Shaping a minibinder against a Trm112 family protein

Let's begin with an isoleucine. It sits on a loop of our target, a Trm112 family protein from Nitrosarchaeum sp., and side chains from two helices of the starting binder gather around it. That binder is a helical miniprotein of 90 residues.

Here is the target: MNKTLIDILACPIDKNHPLELYEIKEKNNVVSEGVLFCPKCSRFYPIIEEIPIMLPDELRNKEQEIEFLTNNKRNLPEKIITMANPWHL

And here is the starting design: GKKRKEALKEVKKILKEVLKDPTKEEAKKAAKDIVDVLIKKLDLSEKEKKKLYNLEELIFEQIDKIMNNKKDKKRLILGLLGMFYSVILQ

Predicted complex (target, then binder):
């Protein structure tokens, strides 16, 4: 994800802006893995292979996102790992 | 507003059609259709239209890159197009 996208993206659910960026991996100044987090509704949005997955809940994949959280358990704060919406560990 | 809610309902419908193994051409058509819905349904300023076209151009480039991805290309395409759902237009 190019970091300048933060200036134009809001929470898909509540339109809150700005979103908080949590970087897990970066290459060539691009976030390849991370999280966009909405502090208003506590929803997280994974960044996978440079793509922020900015979807409403009904279009999201719970199994894949639980796997993402499991794989990044040590790389993200508790407010995301154990407390985020729409699901957490 | 009411216009924004109706526009996003149409965008969601387009995203649901993309859920099953889109070709590169189908993914690019979905992006164009989303932009068309947003322009027709919303009273966008020139600044907002520029943001929307810039996002469309970025998404076109990323679609080409994703289609070479061996894993989760459906997920990545859907997420990429989902950015239209979260773009700030005002």
């Amino acid at each position: 994800m190019n970091k300048t996208l933060i200036d134009i993206l809001a929470c898909p659910i509540d339109k809150n802006h700005p979103l908080e960026l949590y970087e897990i991996k970066e290459k060539n100044n691009v976030v390849s893995e991370g999280v966009l987090f909405c502090p208003k509704c506590s929803r997280f949005y994974p960044i996978i292979e440079e793509i922020p997955i900015m979807l409403p809940d009904e279009l999201r994949n719970k199994e894949q996102e639980i796997e993402f959280l499991t794989n990044n358990k040590r790389n993200l704060p508790e407010k995301i790992i154990t407390m985020a919406n729409p699901w957490h560990l | 507003g009411k216009k924004r809610k109706e526009a996003l309902k149409e965008v969601k419908k387009i995203l649901k059609e993309v859920l099953k193994d889109p070709t590169k051409e189908e993914a690019k058509k979905a992006a164009k259709d989303i932009v068309d819905v947003l322009i027709k349904k919303l009273d966008l300023s020139e600044k907002e239209k520029k943001k929307l076209y810039n996002l469309e151009e970025l998404i076109f480039e990323q679609i080409d890159k994703i289609m070479n991805n061996k894993k989760d290309k459906k997920r990545l395409i859907l997420g990429l197009l989902g950015m239209f759902y979260s773009v700030i237009l005002q």

Every structure and every binding outcome we discuss comes from a model's prediction, with nothing measured at the bench.

The isoleucine is target I51, met by Q62 and I66 from the binder's third helix and L76 and L80 from its fourth. The fourth helix runs on toward the target's L9, A10 and P12, while the first reaches target K15, E58 and L59. A script picks the mutations, always in the binder, and each trial is compared with the best design so far, which I'll call the parent.

Trial 1, Q62E + L76Q, is predicted to diminish binding sharply. Binder residue 62 lets go of target I51. The glutamine at 76 hydrogen-bonds to the backbone of target E49 but loses the leucine's contact with I48. Polar groups may be a poor trade beside these isoleucines, though either mutation could be responsible.

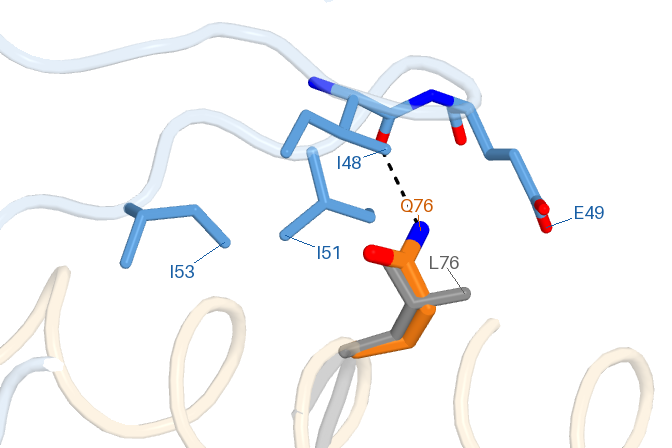
L76Q beside target I48, E49 and I51, with the old side chain in gray, the new one in orange and target residues in blue. Dashes in these pictures mark polar contacts in a single prediction; a bond that most other predictions lack is treated as absent in the text.

With L76I + G79L in trial 2, predicted binding is greatly reduced, and the model cannot place the binder with confidence. In the parent, G79 just grazes the target stretch from I51 to L55. Glycine lets a helix approach closely, so a leucine may simply not fit.

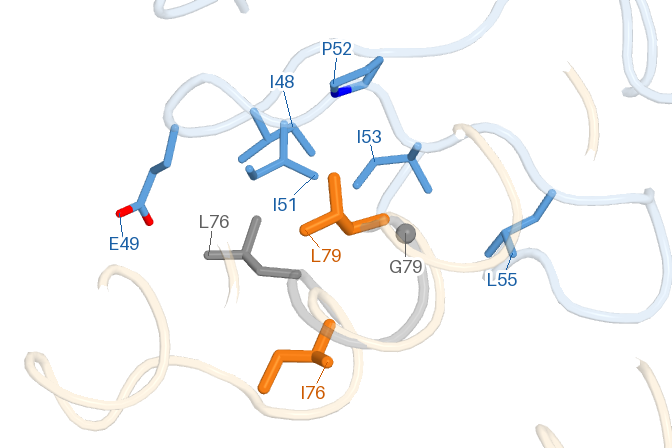
L76I + G79L laid onto the parent's pose, near target I48, I51, I53 and L55.

Trial 3 brings K16A + L76R, and predicted binding falls steeply. The alanine hardly reaches target L59, where the lysine used to rest. R76 forms a salt bridge with target E49 but gives up I48, which binder R75 now touches. The charge pair apparently cannot make up for what is lost.

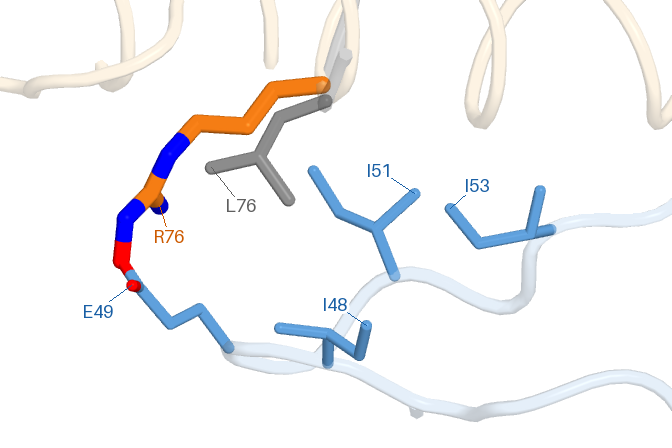
L76R with target I48, E49 and I51.

In trial 4, N69L + R75T leaves predicted binding essentially unchanged. Neither residue at 69 holds a steady contact, and threonine preserves the arginine's hydrogen bond to target Q64. Binder Q62 slips off target I51 and binder L78 off target L55, suggesting that those contacts are dispensable. We keep the parent.

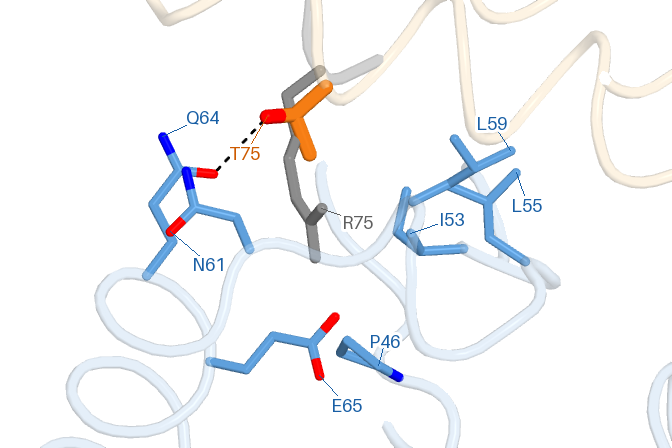
R75T with target I53, L55 and Q64.

Trial 5, L80M + S86W, is predicted to diminish binding greatly. Methionine lies against target I51 as leucine did. Tryptophan keeps the backbone hydrogen bond to target A10, spreads over P12, M54, L55 and P56, and bonds to the M54 backbone, while binder R4 leaves target K15. The added contacts don't explain the loss, although so large a ring might strain the fit.

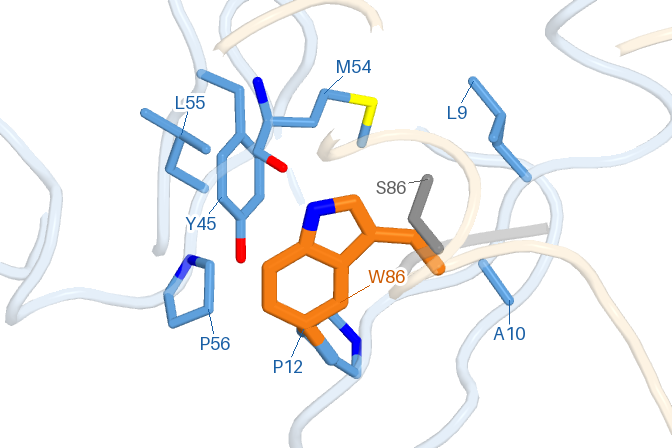
S86W among target A10, P12, M54 and P56.

For K71F + M83R, trial 6, predicted binding is again much reduced. Position 71 makes no lasting contact either way. M83 had nestled against target L9 and P52, whereas arginine merely brushes L5. The likelier culprit is a charge placed where a flexible, oily side chain used to sit.

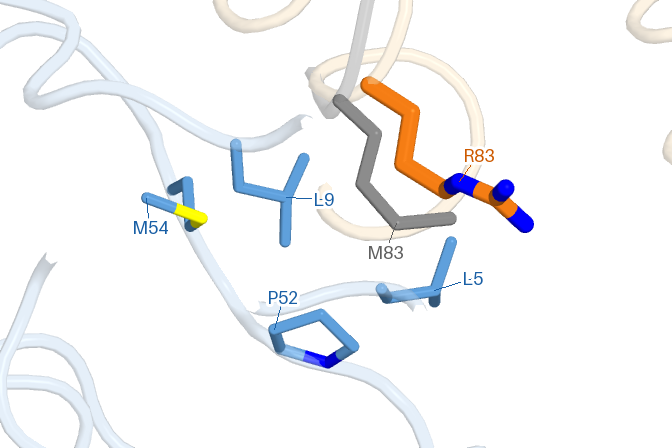
M83R with target L5, L9 and P52.

Trial 7 pairs G79V + S86A, with a large drop in predicted binding. No reliable pose emerges, so we have no new contacts to read. Both substitutions of G79 have ended this way, which suggests crowding there, though removing the serine hydroxyl near target A10 and M54 may also matter.

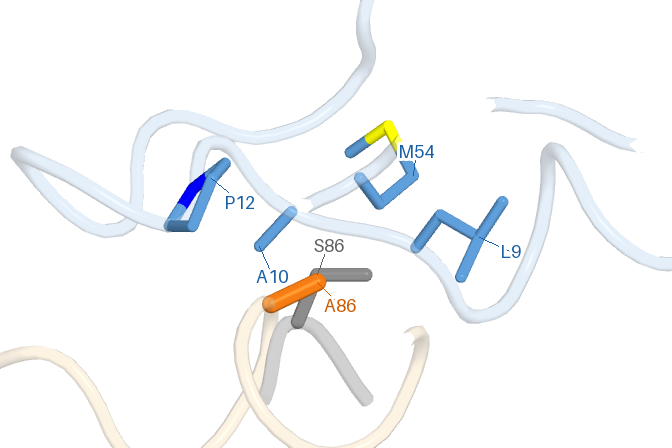
S86A near target A10 and M54.

Trial 8, K12H + N69R, is predicted to boost binding. Binder residue 12 gives up its salt bridge to target E58, but the histidine ring lies against both E58 and L59, as binder K16 leaves L59. R69, previously an asparagine with no steady partner, pairs with target E49, and binder S86 adds contact with target L9. Ring packing or the new salt bridge could account for the gain. Both mutations go into the new parent.

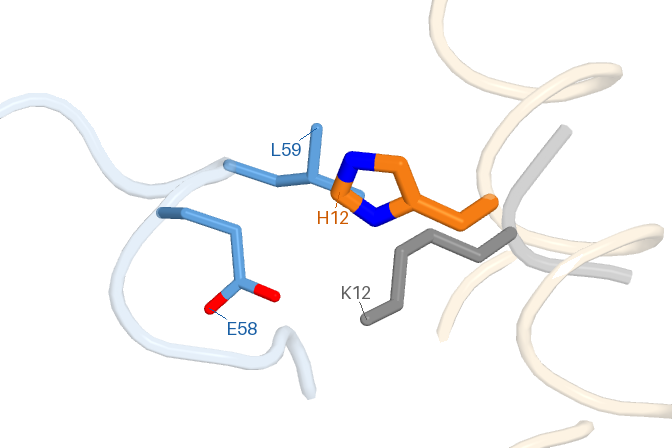
K12H beside target E58 and L59.

Predicted binding is reduced in trial 9, L76F + I88W. Phenylalanine touches the same target residues as leucine. Tryptophan keeps the backbone hydrogen bond to target I8 but no longer packs against I8 or L9, and binder S86 loses one hydrogen bond to target A10. Isoleucine's compact shape seems a better match for this corner.

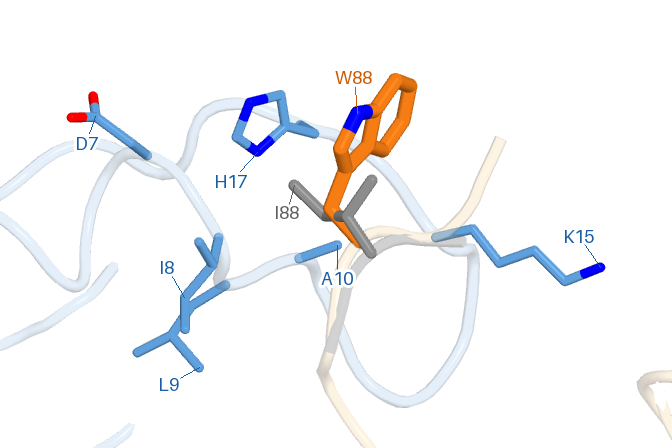
I88W with target I8, L9, A10 and H17.

Trial 10, L78F + Q90F, is predicted to diminish binding severely. Neither ring finds much to hold: F78 skims target L55, as leucine did, and F90 skims I8 where glutamine skimmed K15. Meanwhile binder I88 loses both its packing and its backbone hydrogen bond with target I8. A disturbed binder tail is a plausible cause.

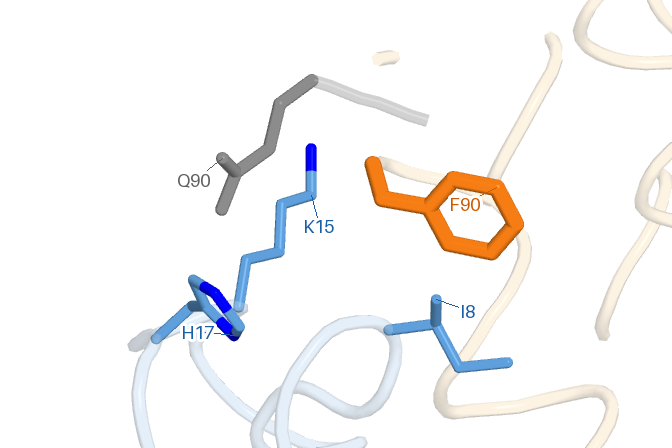
Q90F near target I8, K15 and H17.

With L76Q + Y85L in trial 11, predicted binding is reduced. Q76 retains only target I51, losing I48 and E49. The tyrosine had spanned target P12, P56 and L59, but leucine reaches only P56. Prolines pack well against aromatic rings, so both mutations probably cost useful surface.

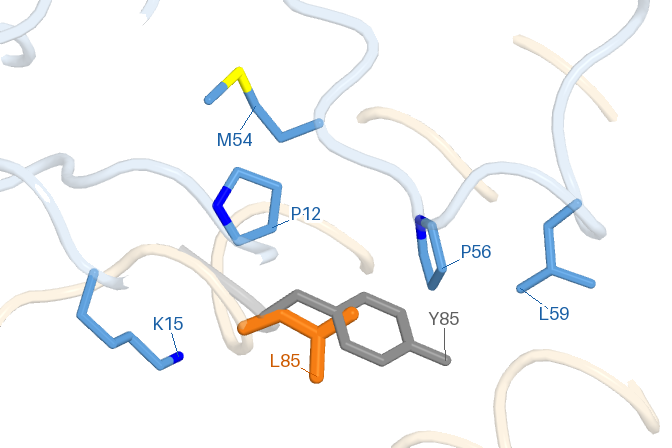
Y85L with target P12, P56 and L59.

Trial 12 is R75V + G82F, and predicted binding drops a long way. Residue 75 moves from target Q64 to I53. Where glycine lightly touched target M54 and L55, phenylalanine presses on L55, P56 and L59, and binder H12 comes away from E58 and L59. The ring may be wedging the first helix off the target.

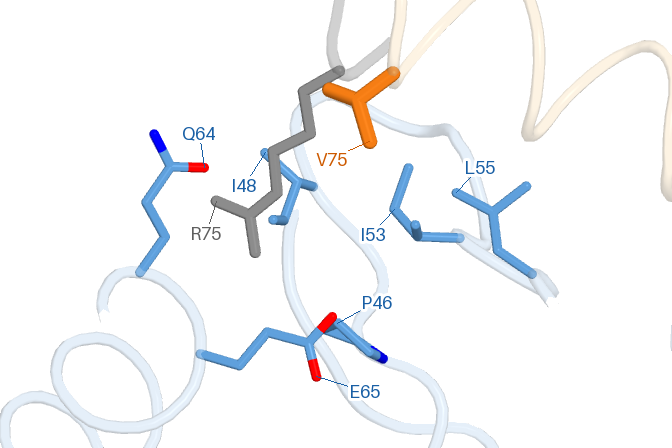
R75V with target I53, L55 and Q64.

R69L + G82D, in trial 13, is predicted to diminish binding greatly, and the model finds no dependable pose. The salt bridge to target E49 is necessarily gone, but leucine at 69 was tolerated in trial 4. That points toward the aspartate, which would put both bulk and charge beside the target's nonpolar M54 and L55.

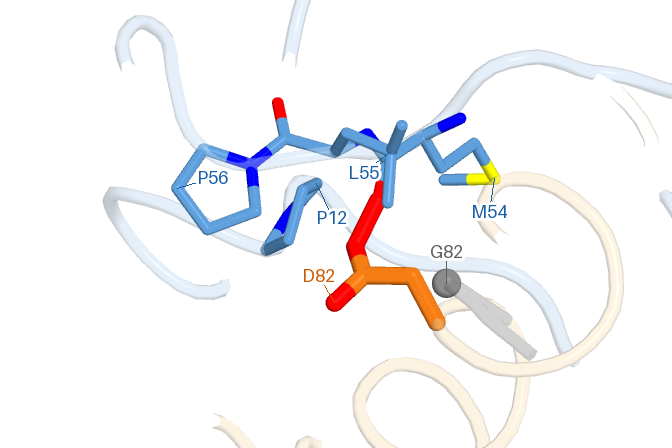
G82D near target M54, L55 and P56.

Trial 14, L78I + V87F, reduces predicted binding. Both side chains make firmer contact than before, I78 with target L55 and F87 with target I8. Yet binder S86 loses its backbone-to-backbone hydrogen bond with target A10 and its contact with M54. As in trial 10, a new ring in the tail may unsettle its neighbors.

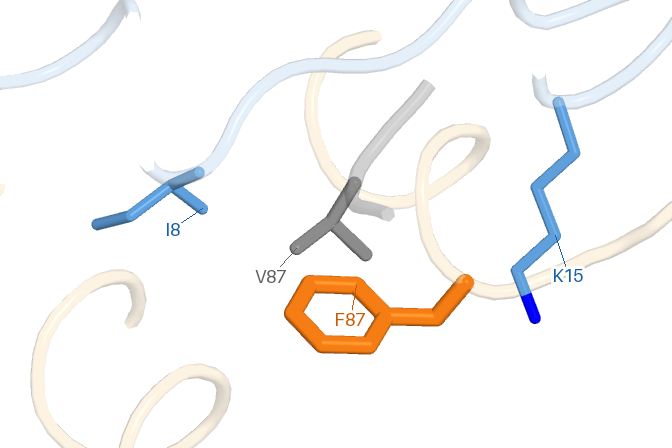
V87F near target I8 and K15, with the parent laid onto the new pose.

In trial 15, L8D + R69F, predicted binding is improved. Binder L8 had no steady partner, but aspartate forms a salt bridge with target K15, and the backbone of binder Y85 now hydrogen-bonds to that lysine too. F69 drops the bridge to target E49 and makes no stable contact. I would infer that the gain comes from answering K15's positive charge, though the mutations arrive together. This design becomes the parent.

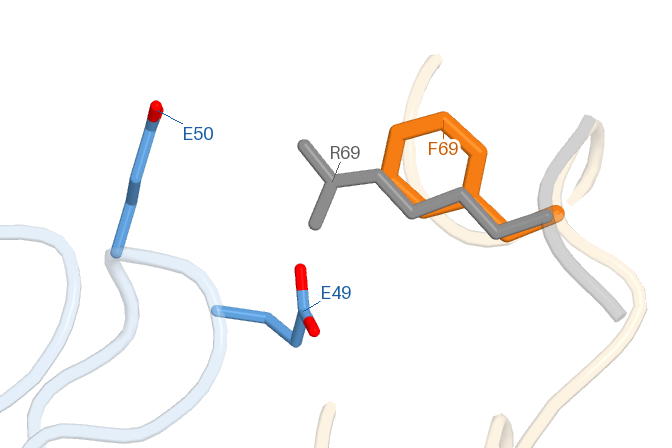
R69F near target E49 and E50.

Trial 16, F69R + D72N, makes no real difference to predicted binding. Arginine restores the salt bridge to target E49, and residue 72 turns from grazing target Q64 to hydrogen-bonding with E49. Extra polar contacts there seem to buy little, perhaps because they compete with water. The parent stays.

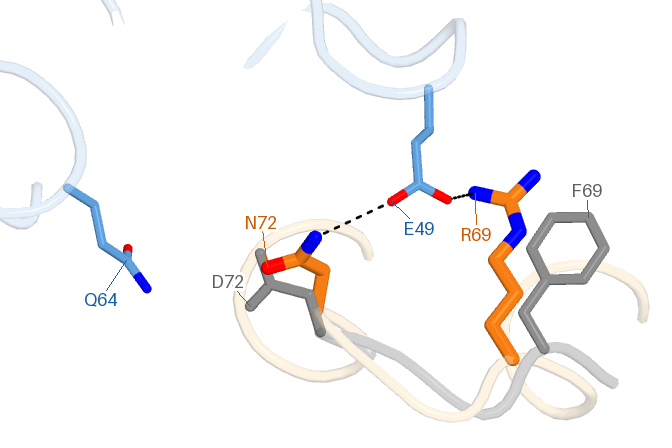
F69R + D72N with target E49 and Q64.

With R75I + S86N, trial 17, predicted binding is heavily reduced. I75 trades target Q64 for I53, as valine did. Asparagine still hydrogen-bonds to target A10, but the backbone-to-backbone bond and the packing on L9 and M54 disappear. Binder M83 also loses target L9, and binder Y85 loses P12 and K15. The larger residue at 86 may dislodge this end of the helix.

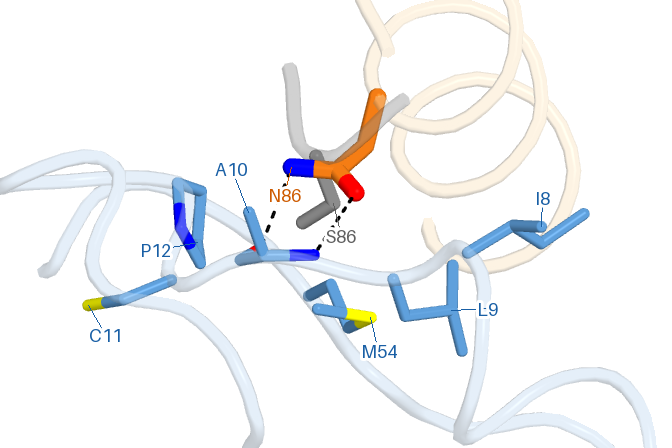
S86N with target L9, A10, P12 and M54.

Predicted binding holds about level in trial 18, R4Q + L80N. Glutamine removes a positive charge near target K15, along with the contact there. N80 only brushes target I51 and P52, where leucine leaned on I51. Either both positions are forgiving or the effects cancel, and neither mutation is kept.

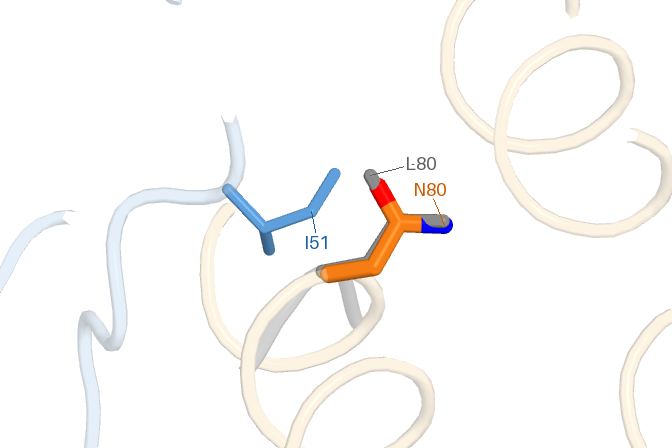
L80N beside target I51.

Trial 19, L76M + I88M, is predicted to diminish binding. M76 keeps the leucine's partners, target I48, E49 and I51. M88 keeps the backbone bond to target I8 but loses L9, just as tryptophan did. That missing contact, or the cost of ordering more flexible side chains, could explain the decline.

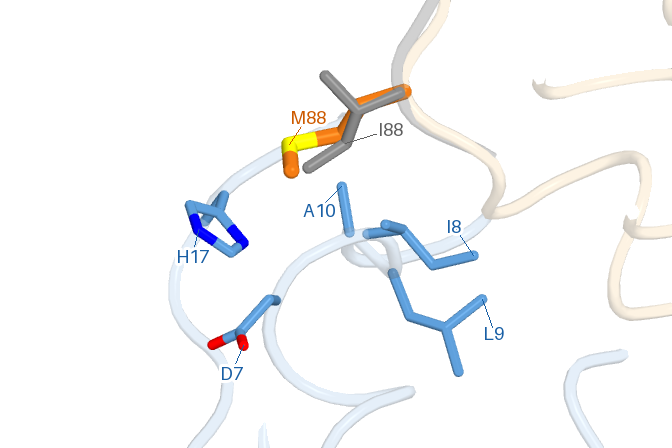
I88M with target I8, L9, A10 and H17.

The best design is therefore the one from trial 15. It differs from the start by L8D + K12H + N69F, with improved predicted binding and a confidently modelled interface.

Its sequence is: GKKRKEADKEVHKILKEVLKDPTKEEAKKAAKDIVDVLIKKLDLSEKEKKKLYNLEELIFEQIDKIMNFKKDKKRLILGLLGMFYSVILQ

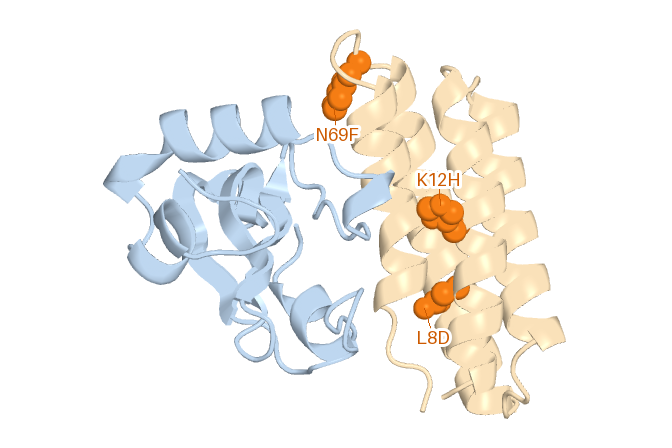
The whole final complex, with the target in pale blue, the binder in pale orange and the side chains that differ from the start as orange spheres.

So what does this target want? Remembering that every mutation came with a partner, the predictions favor a close nonpolar fit along the binder's fourth helix and tail. That means leucine at 76 against target I48 and I51, methionine at 83 against L9 and P52, and tyrosine at 85 over P12 and P56. It also means a small serine at 86 and an isoleucine at 88, whose backbones hydrogen-bond to target A10 and I8, with the isoleucine also reaching L9. At binder positions 79 and 82, the predictions favor glycine, apparently for the room it leaves.

On the first helix, they favor an acid at binder position 8 facing target K15, and a histidine at 12 against target E58 and L59. Binder position 75 does best with arginine or threonine, both able to hydrogen-bond to target Q64, while 4, 69, 72 and 80 look more forgiving. The things to avoid are side chains on the two glycines, charged or polar replacements at 76 and 83, and bulky rings from 86 to the binder's end, where new contacts repeatedly come with the loss of existing ones.